# Side-chain edits in a minibinder against an anti-sigma factor antagonist

A phenylalanine on one helix of the target, an anti-sigma factor antagonist from Streptomycetaceae, marks the site considered here. The site extends along that helix and across to a second helix and its adjoining loop. The binder, a 73-residue miniprotein, faces it with two helices of its own.

Target sequence: MTDDVRLSVGETSGPLAVARLDGELDMMSAPEVYVRATELLESHPHLVLDLSGVTFCDSTGFNVLLRLRRRVLEAEGWLALAAPPPKVGQLLALTGTEDVFAVYDSPAAAVAAHPGDDAGTTAAPRDTGRP

Starting binder sequence: SNDEGLTPEEENKKIIREVMKNIAKRIPLLRIKLARLIRIGPESGAVARAIKQTKKDIKLLQSFQKGFKAQVQ

Predicted structure:
Amino acid sequence: MTDDVRLSVGETSGPLAVARLDGELDMMSAPEVYVRATELLESHPHLVLDLSGVTFCDSTGFNVLLRLRRRVLEAEGWLALAAPPPKVGQLLALTGTEDVFAVYDSPAAAVAAHPGDDAGTTAAPRDTGRP
Amino acid sequence: SNDEGLTPEEENKKIIREVMKNIAKRIPLLRIKLARLIRIGPESGAVARAIKQTKKDIKLLQSFQKGFKAQVQ
Repeated sequence: MTDDVRLSVGETSGPLAVARLDGELDMMSAPEVYVRATELLESHPHLVLDLSGVTFCDSTGFNVLLRLRRRVLEAEGWLALAAPPPKVGQLLALTGTEDVFAVYDSPAAAVAAHPGDDAGTTAAPRDTGRP
Repeated sequence: SNDEGLTPEEENKKIIREVMKNIAKRIPLLRIKLARLIRIGPESGAVARAIKQTKKDIKLLQSFQKGFKAQVQ
């Protein structure tokens, strides 16, 4: 098992982890990515996945993102995808899943959008423009 | 709700089925685009790149169709 290949934990802030995914998200890497991401969820139910280093994604890799989304929701957490490269962004559009994921231009934007970004206790009610 | 009585795995399959519907609608449109680009011809570098990319998009969506079908069965 190649430990340095696909998912690197970048920053953690209380219940929030930022992790970067590098390389190809496919049948070969998907199992390890899933295992490592779910290990992070044991301590950090909120996860920002930085996709800026992803060079390829097939259906097996894409399903890992869906499975992670489900596991995050089961942990009562929040999943964000950050900085998808153009090919990954095109994939989200072609599959019609832009509404399924919370997608941001950068990891910093995703962290700022999370209600508890500074320890998860003082999030501003920035979304009060709705009923 | 949309998850009335659905297990988490069944919810994931429901999303995959909706993705498959979107893909099924998109592939014919890409094939029409490809046919138009081929009629224009690859003399322009931009048209040649668009042909190559459209073929890749169709192949990618077809592979997703196949992979997702296996995942919802």

All structures and outcomes here are computed, so each verdict reflects a prediction about the interface and not a laboratory measurement.

At the start, the binder's first helix runs from target Arg70 past Asn63 and Leu66 to Leu94 and Thr95. Its second helix sets Phe64 and Phe68 against target Phe62. Each round compares a variant with the parent sequence, the best design up to that point.

## Round 1: Arg26→Leu/Phe64→Arg

The pair Arg26→Leu/Phe64→Arg is expected to hurt. In the parent sequence, binder Arg26 rests on target Leu94, and binder Phe64 lies against target Asp58, Ser59, Phe62 and Leu91. The variant cannot be placed reliably. A charge among the nonpolar neighbours of position 64 may be costly, but the two edits are not separated.

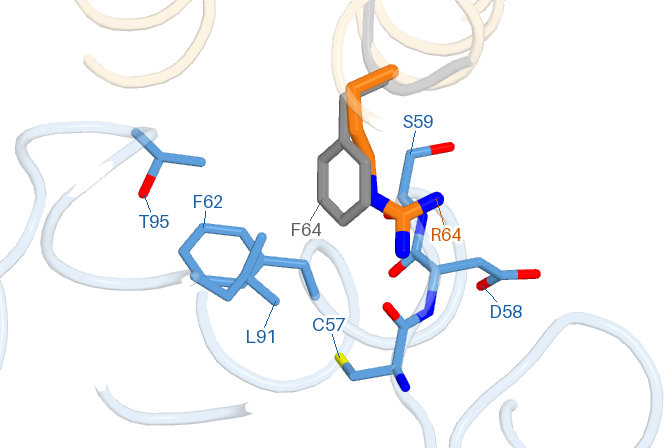
Phe64→Arg, overlaid on the parent sequence's pose near target Asp58, Phe62 and Leu91, with the old side chain gray, the new one orange and target residues blue. Here and below, any dashes link polar atoms that lie close in one sampled model; a bond that most other predictions lack is treated as absent in the text.

## Round 2: Pro8→Gln/Arg26→Glu

Pro8→Gln/Arg26→Glu is also expected to hurt. Binder Pro8 originally touches target Arg70 and Glu74, while binder Arg26 meets target Leu94 at the other end of the site. With no dependable pose for the variant, the contacts do not show which edit matters.

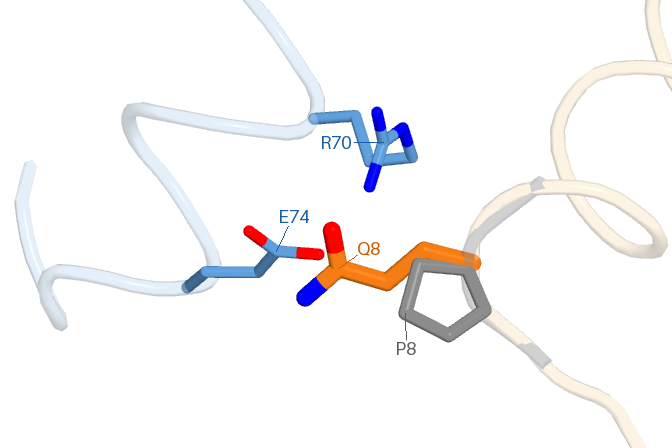
Pro8→Gln, overlaid on the parent sequence's pose beside target Arg70 and Glu74.

## Round 3: Phe64→Leu

Phe64→Leu is expected to make little difference, and the parent sequence stays. Leucine still reaches target Ser59 and Leu91, though no longer Asp58 or Phe62. A smaller hydrophobic side chain apparently does much of the ring's work.

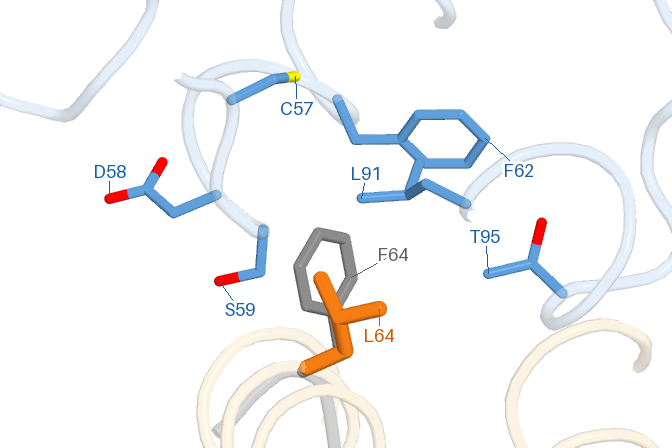
Phe64→Leu among target Asp58, Ser59, Phe62 and Leu91.

## Round 4: Glu11→Ala

Glu11→Ala is expected to help and is carried forward. The glutamate has no steady partner, whereas alanine sits against target Arg70, which binder Pro8 now leaves. Farther along, binder Val19 gains contact with target Thr97, and binder Arg26 hydrogen-bonds to the backbone of target Leu94. A small, helix-favoring residue may let the first helix settle better along the site.

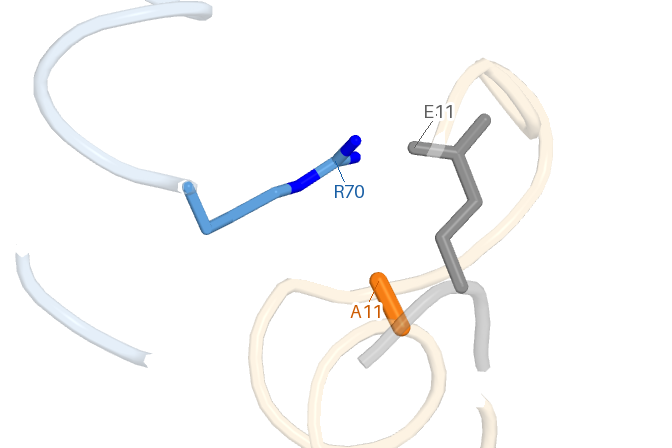
Glu11→Ala beside target Arg70.

## Round 5: Arg26→Asn/Phe64→Tyr

No real change is expected from Arg26→Asn/Phe64→Tyr, and neither edit is kept. Binder Arg26 leans on target Leu94 and hydrogen-bonds to the backbone of target Ala93 and Leu94; asparagine retains only the bond to Leu94. Tyrosine preserves the phenylalanine's contacts and adds hydrogen bonds to the backbone of target Cys57 and Asp58. The edits may each be neutral or may offset one another.

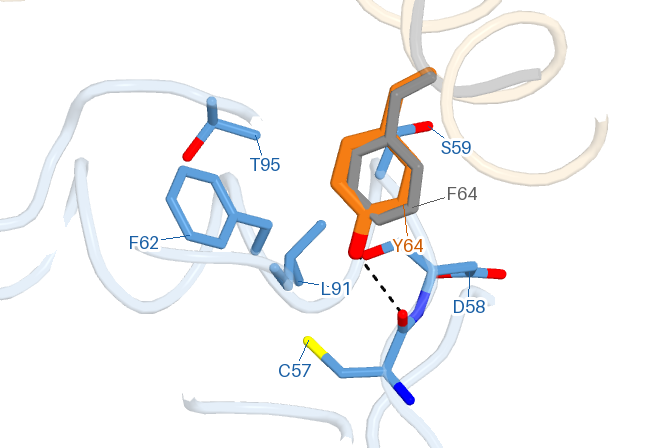
Phe64→Tyr with target Cys57, Asp58, Phe62 and Leu91.

## Round 6: Asn22→Ser/Leu61→Tyr

Together, Asn22→Ser/Leu61→Tyr are expected to hurt. In the parent sequence, binder Asn22 hydrogen-bonds to the backbone of target Thr95 and Gly96, and binder Leu61 covers target Leu94. The variant's placement is uncertain. Serine's shorter reach or tyrosine's bulk could be responsible.

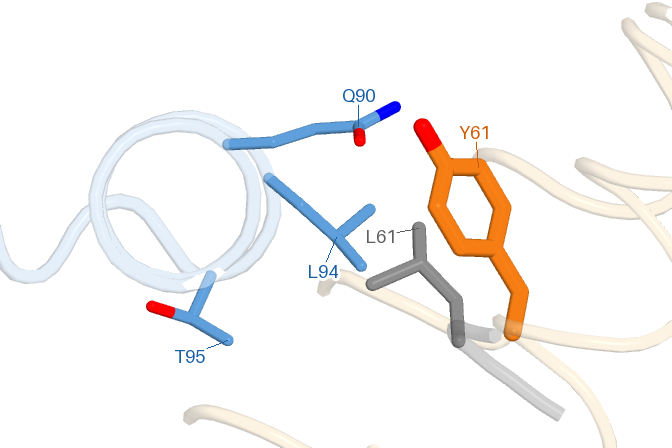
Leu61→Tyr near target Gln90, Leu94 and Thr95.

## Round 7: Phe64→Trp/Phe68→Tyr

Enlarging both rings with Phe64→Trp/Phe68→Tyr is expected to hurt. The two binder phenylalanines share target Ser59 and Phe62, and no trustworthy arrangement emerges for their replacements. Crowding is a plausible cause, though it cannot be assigned to either ring.

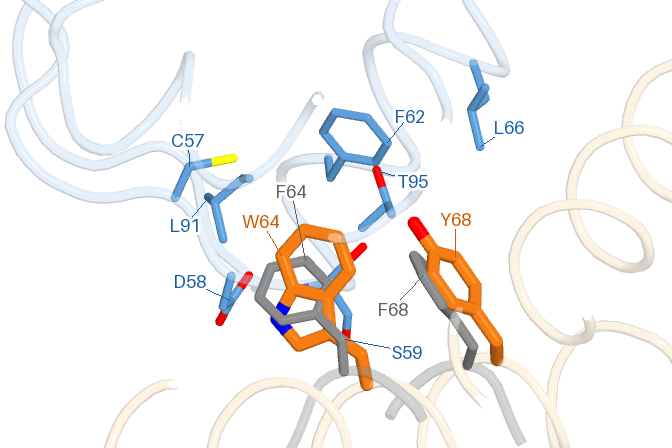
Phe64→Trp/Phe68→Tyr around target Ser59, Phe62, Leu66 and Leu91.

## Round 8: Phe64→Pro

Phe64→Pro is expected to hurt badly. It removes the ring that contacts target Asp58, Ser59, Phe62 and Leu91, and the complex becomes poorly defined. Since leucine is tolerated here, the likely further problem is the backbone: proline lacks the amide hydrogen that a helix needs and may distort the binder's second helix.

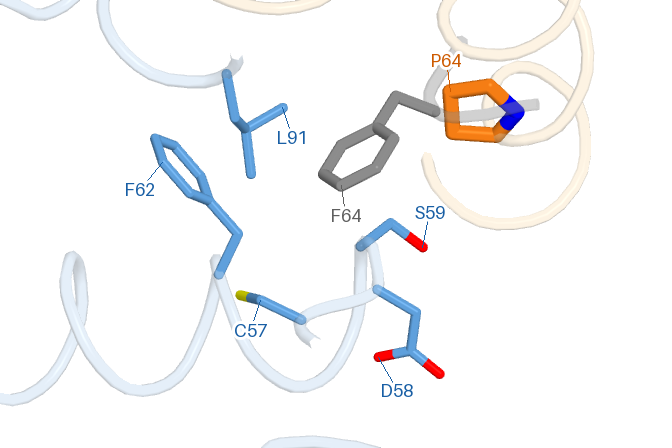
Phe64→Pro, overlaid on the parent sequence's pose near target Ser59, Phe62 and Leu91.

## Round 9: Asn22→Lys/Asp57→Ile

Asn22→Lys/Asp57→Ile is expected to be about neutral and is not adopted. Lysine touches target Gly96 and keeps the hydrogen bond to its backbone, but loses the one to target Thr95. Isoleucine stays against target Leu94 while giving up the aspartate's hydrogen bond to target Gln90. Neither lost bond seems essential in this combination.

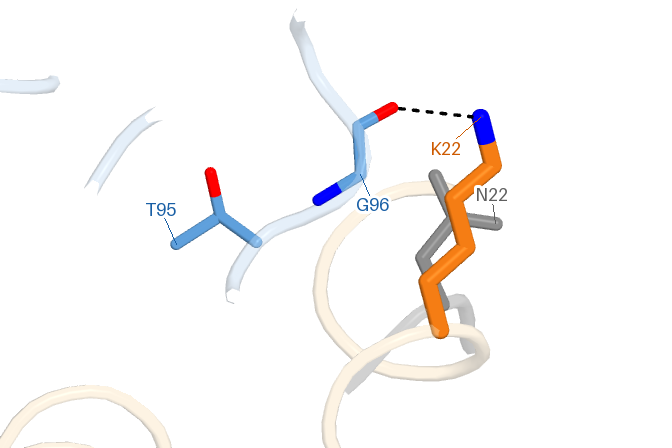
Asn22→Lys beside target Thr95 and Gly96.

## Round 10: Phe68→Leu

On its own, Phe68→Leu is expected to hurt. The binder's ring lies over target Ser59 and Phe62, and with leucine no clear docking is predicted. Position 68 seems to depend on phenylalanine's reach or flat face more than position 64 does.

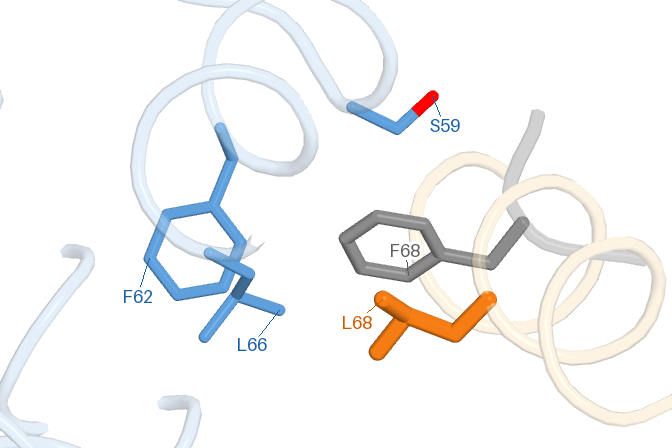
Phe68→Leu near target Ser59, Phe62 and Leu66.

## Round 11: Asn12→Gln/Ile23→Asn

The combination Asn12→Gln/Ile23→Asn is expected to hurt severely. In the parent sequence, binder Asn12 hydrogen-bonds to target Asn63, and binder Ile23 rests on target Thr95. The variant gives no reliable contacts to compare. A longer amide could misalign the hydrogen bond, and a polar residue at position 23 could spoil the packing.

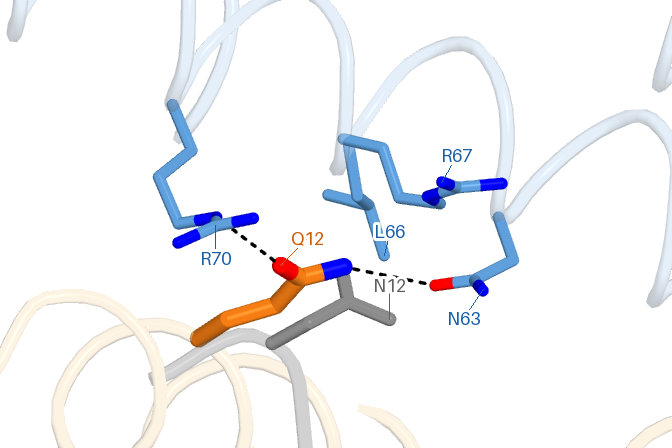
Asn12→Gln with target Asn63, Leu66 and Arg67.

## Round 12: Asn22→Arg/Arg26→Asn

Asn22→Arg/Arg26→Asn is expected to help greatly, and both edits join Ala11 in the parent sequence. Binder Arg22 keeps the backbone hydrogen bond to target Gly96, loses that to target Thr95 and forms a salt bridge with target Asp99. Binder Asn26 holds only the backbone of target Leu94, as in round 5. Binder Val19 also gains target Leu66, and binder Leu61 gains target Thr95.

The salt bridge, which lysine does not make in round 9, is an attractive explanation. Arg22 is never introduced alone, however, so the credit belongs to the pair.

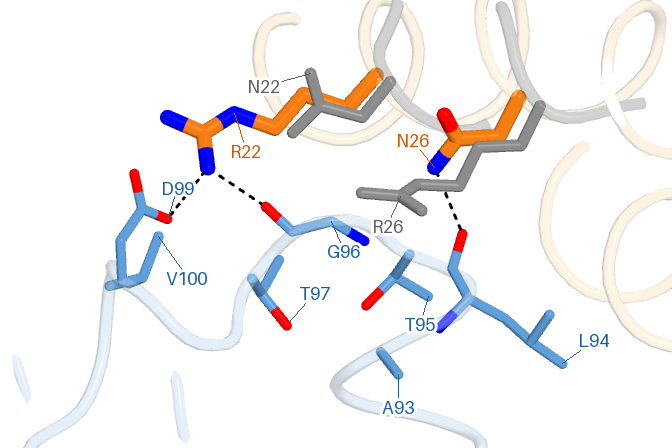
Asn22→Arg/Arg26→Asn along target Leu94, Thr95, Gly96 and Asp99.

## Round 13: Arg22→Ser/Gln71→Glu

Arg22→Ser/Gln71→Glu is expected to hurt a great deal. Serine hydrogen-bonds to the backbone of target Thr95 and Gly96, but the salt bridge to target Asp99 disappears. Binder Gln71 hydrogen-bonds to target Ser59 and Asn63, whereas glutamate only grazes Asn63. Polar links are lost on both binder helices, and either loss may contribute.

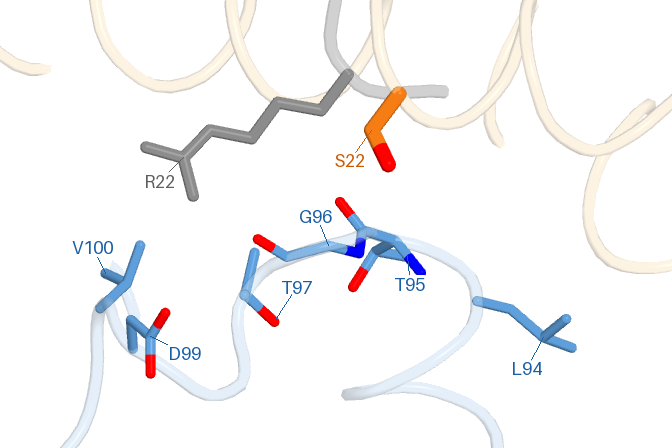
Arg22→Ser near target Thr95, Gly96 and Asp99.

## Round 14: Asn26→Leu

The single edit Asn26→Leu is expected to hurt. Nonpolar contact with target Leu94 replaces the hydrogen bond to its backbone. Other contacts shift too: target Leu66 meets binder Asn12 and Ile16 instead of Val19, and binder Leu61 leaves target Thr95. The result suggests that position 26 benefits from a side-chain hydrogen-bond donor, as asparagine and arginine both provide.

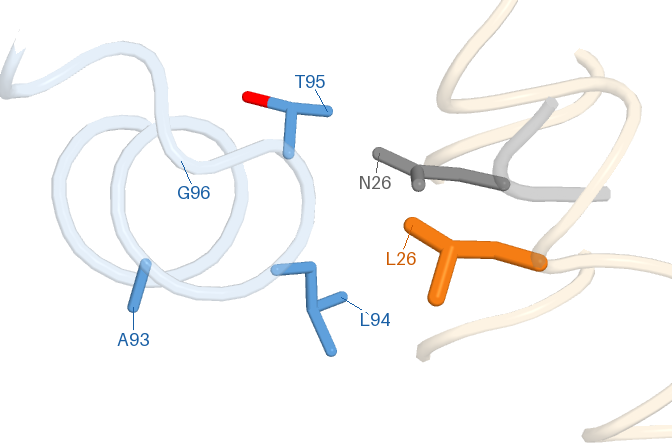
Asn26→Leu beside target Ala93, Leu94 and Thr95.

## Round 15: Phe64→His

Changing the ring with Phe64→His is expected to hurt. Histidine adds hydrogen bonds to the backbone of target Cys57 and Ser59 but loses contact with target Phe62. Leucine loses that contact without penalty in an earlier parent sequence, so histidine's greater polarity is the likelier cause.

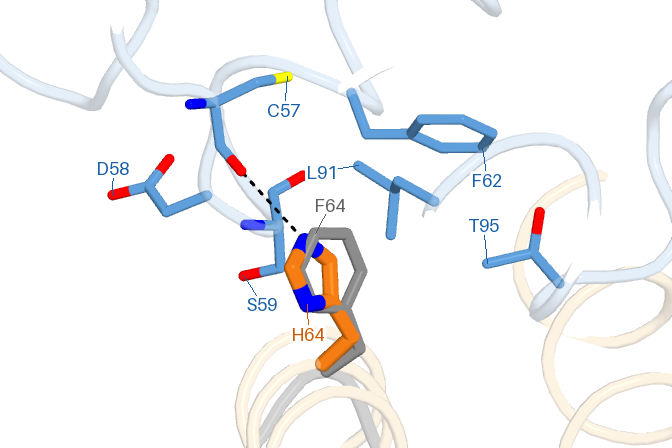
Phe64→His among target Cys57, Ser59, Phe62 and Leu91.

## Round 16: Ile15→Asp

Ile15→Asp is expected to help, and the variant becomes the parent sequence. Isoleucine lies against target Leu66, whereas aspartate forms a salt bridge with target Arg70. Binder Val19 additionally reaches target Phe62. Pairing with the arginine appears to be worth more than the hydrophobic contact, perhaps because binder Val19 already covers target Leu66.

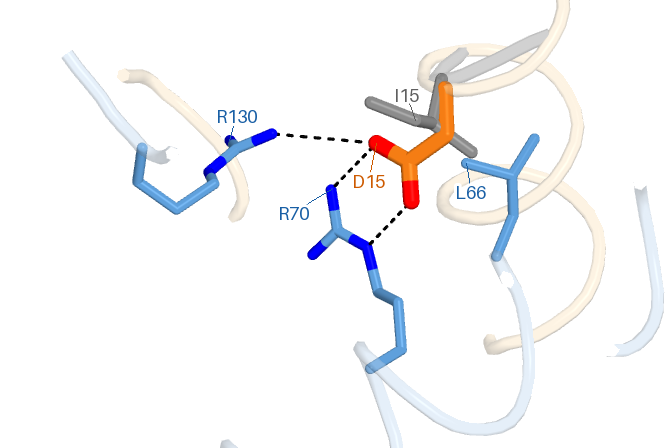
Ile15→Asp with target Leu66, Arg70 and Arg130.

## Round 17: Leu61→Phe

Leu61→Phe is expected to hurt. Leucine spans target Leu94 and Thr95, but phenylalanine touches only Leu94, and a new contact between binder Val19 and target Thr95 does not make up the difference. The rigid ring may fit this spot less well than a branched aliphatic side chain.

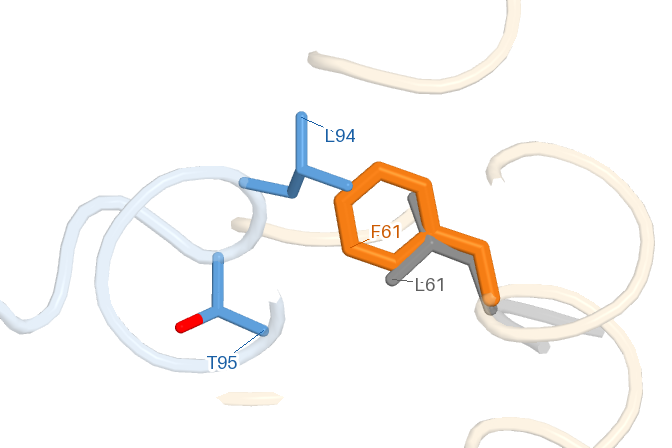
Leu61→Phe beside target Leu94 and Thr95.

## Round 18: Asn12→Leu/Leu30→Ile

Made together, Asn12→Leu/Leu30→Ile are expected to hurt. Binder Leu12 contacts target Leu66 and Arg67 but cannot form the asparagine's hydrogen bond to target Asn63. At binder position 30, isoleucine only brushes target Leu94, against which leucine packs. Either loss could account for the result.

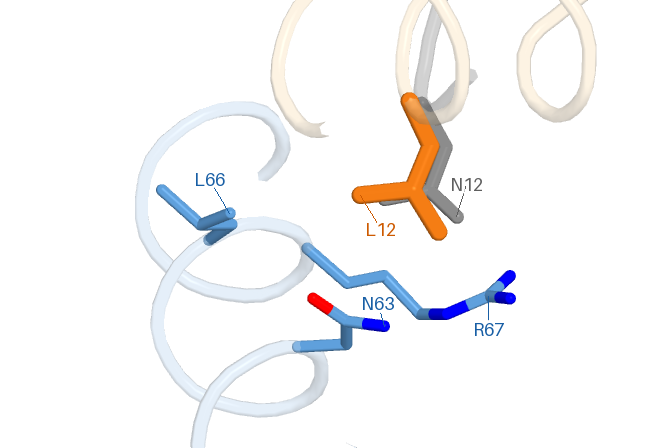
Asn12→Leu near target Asn63, Leu66 and Arg67.

## Round 19: Leu61→Lys

Adding a charge with Leu61→Lys is expected to hurt. Lysine stays on target Leu94 and hydrogen-bonds to its backbone, but leaves target Thr95. Binder Asn26 meanwhile loses its own bond to that backbone, and binder Phe64 loses target Phe62. The new hydrogen bond seems merely to displace an existing one, at a cost in packing.

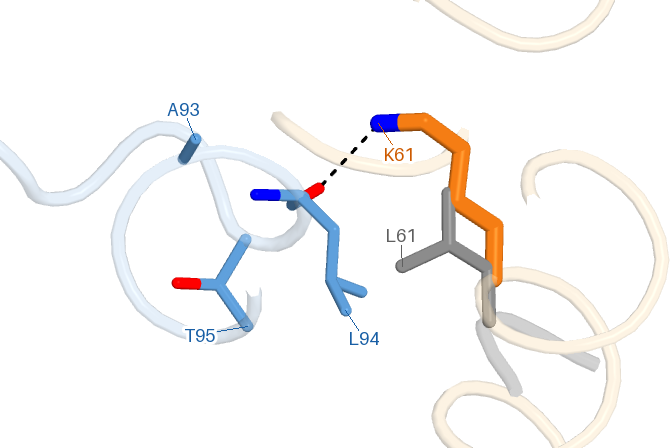
Leu61→Lys with target Ala93, Leu94 and Thr95.

## The resulting design: Glu11→Ala/Ile15→Asp/Asn22→Arg/Arg26→Asn

The best design is the parent sequence established in round 16, whose interface is confidently modelled and predicted to be far better than that of the start.

Final binder sequence: SNDEGLTPEEANKKDIREVMKRIAKNIPLLRIKLARLIRIGPESGAVARAIKQTKKDIKLLQSFQKGFKAQVQ

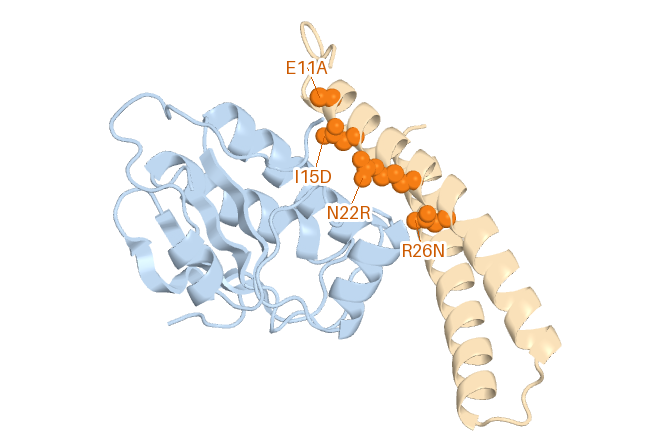
The whole final complex, with the target pale blue, the binder pale orange and side chains that differ from the start as orange spheres.

## What this target wants from a binder

The predictions favor a hydrophobic centre over target Phe62, Leu91, Leu94 and Thr95. Binder position 68 prefers phenylalanine to leucine, and position 61 prefers leucine to phenylalanine or lysine. Position 64 accepts phenylalanine, leucine or, in a paired edit, tyrosine. Binder Val19, Ile23 and Leu30 extend the modelled packing, although none is varied alone.

Around that centre, the predictions favor matched polar partners: a small Ala11 and an acidic Asp15 facing target Arg70, and the pair Arg22 and Asn26 engaging target Asp99 and the backbone of target Gly96 and Leu94. The binder amides Asn12 and Gln71, both hydrogen-bonded to target Asn63, appear worth keeping, though that evidence comes only from paired edits.

The predictions disfavor proline or histidine at binder position 64 and leucine at position 26. Arginine or tryptophan at position 64 is suspect, with less certainty because each comes with a second edit. Extra hydrogen bonds from positions 61 and 64 bring no expected gain, so these positions are best kept hydrophobic.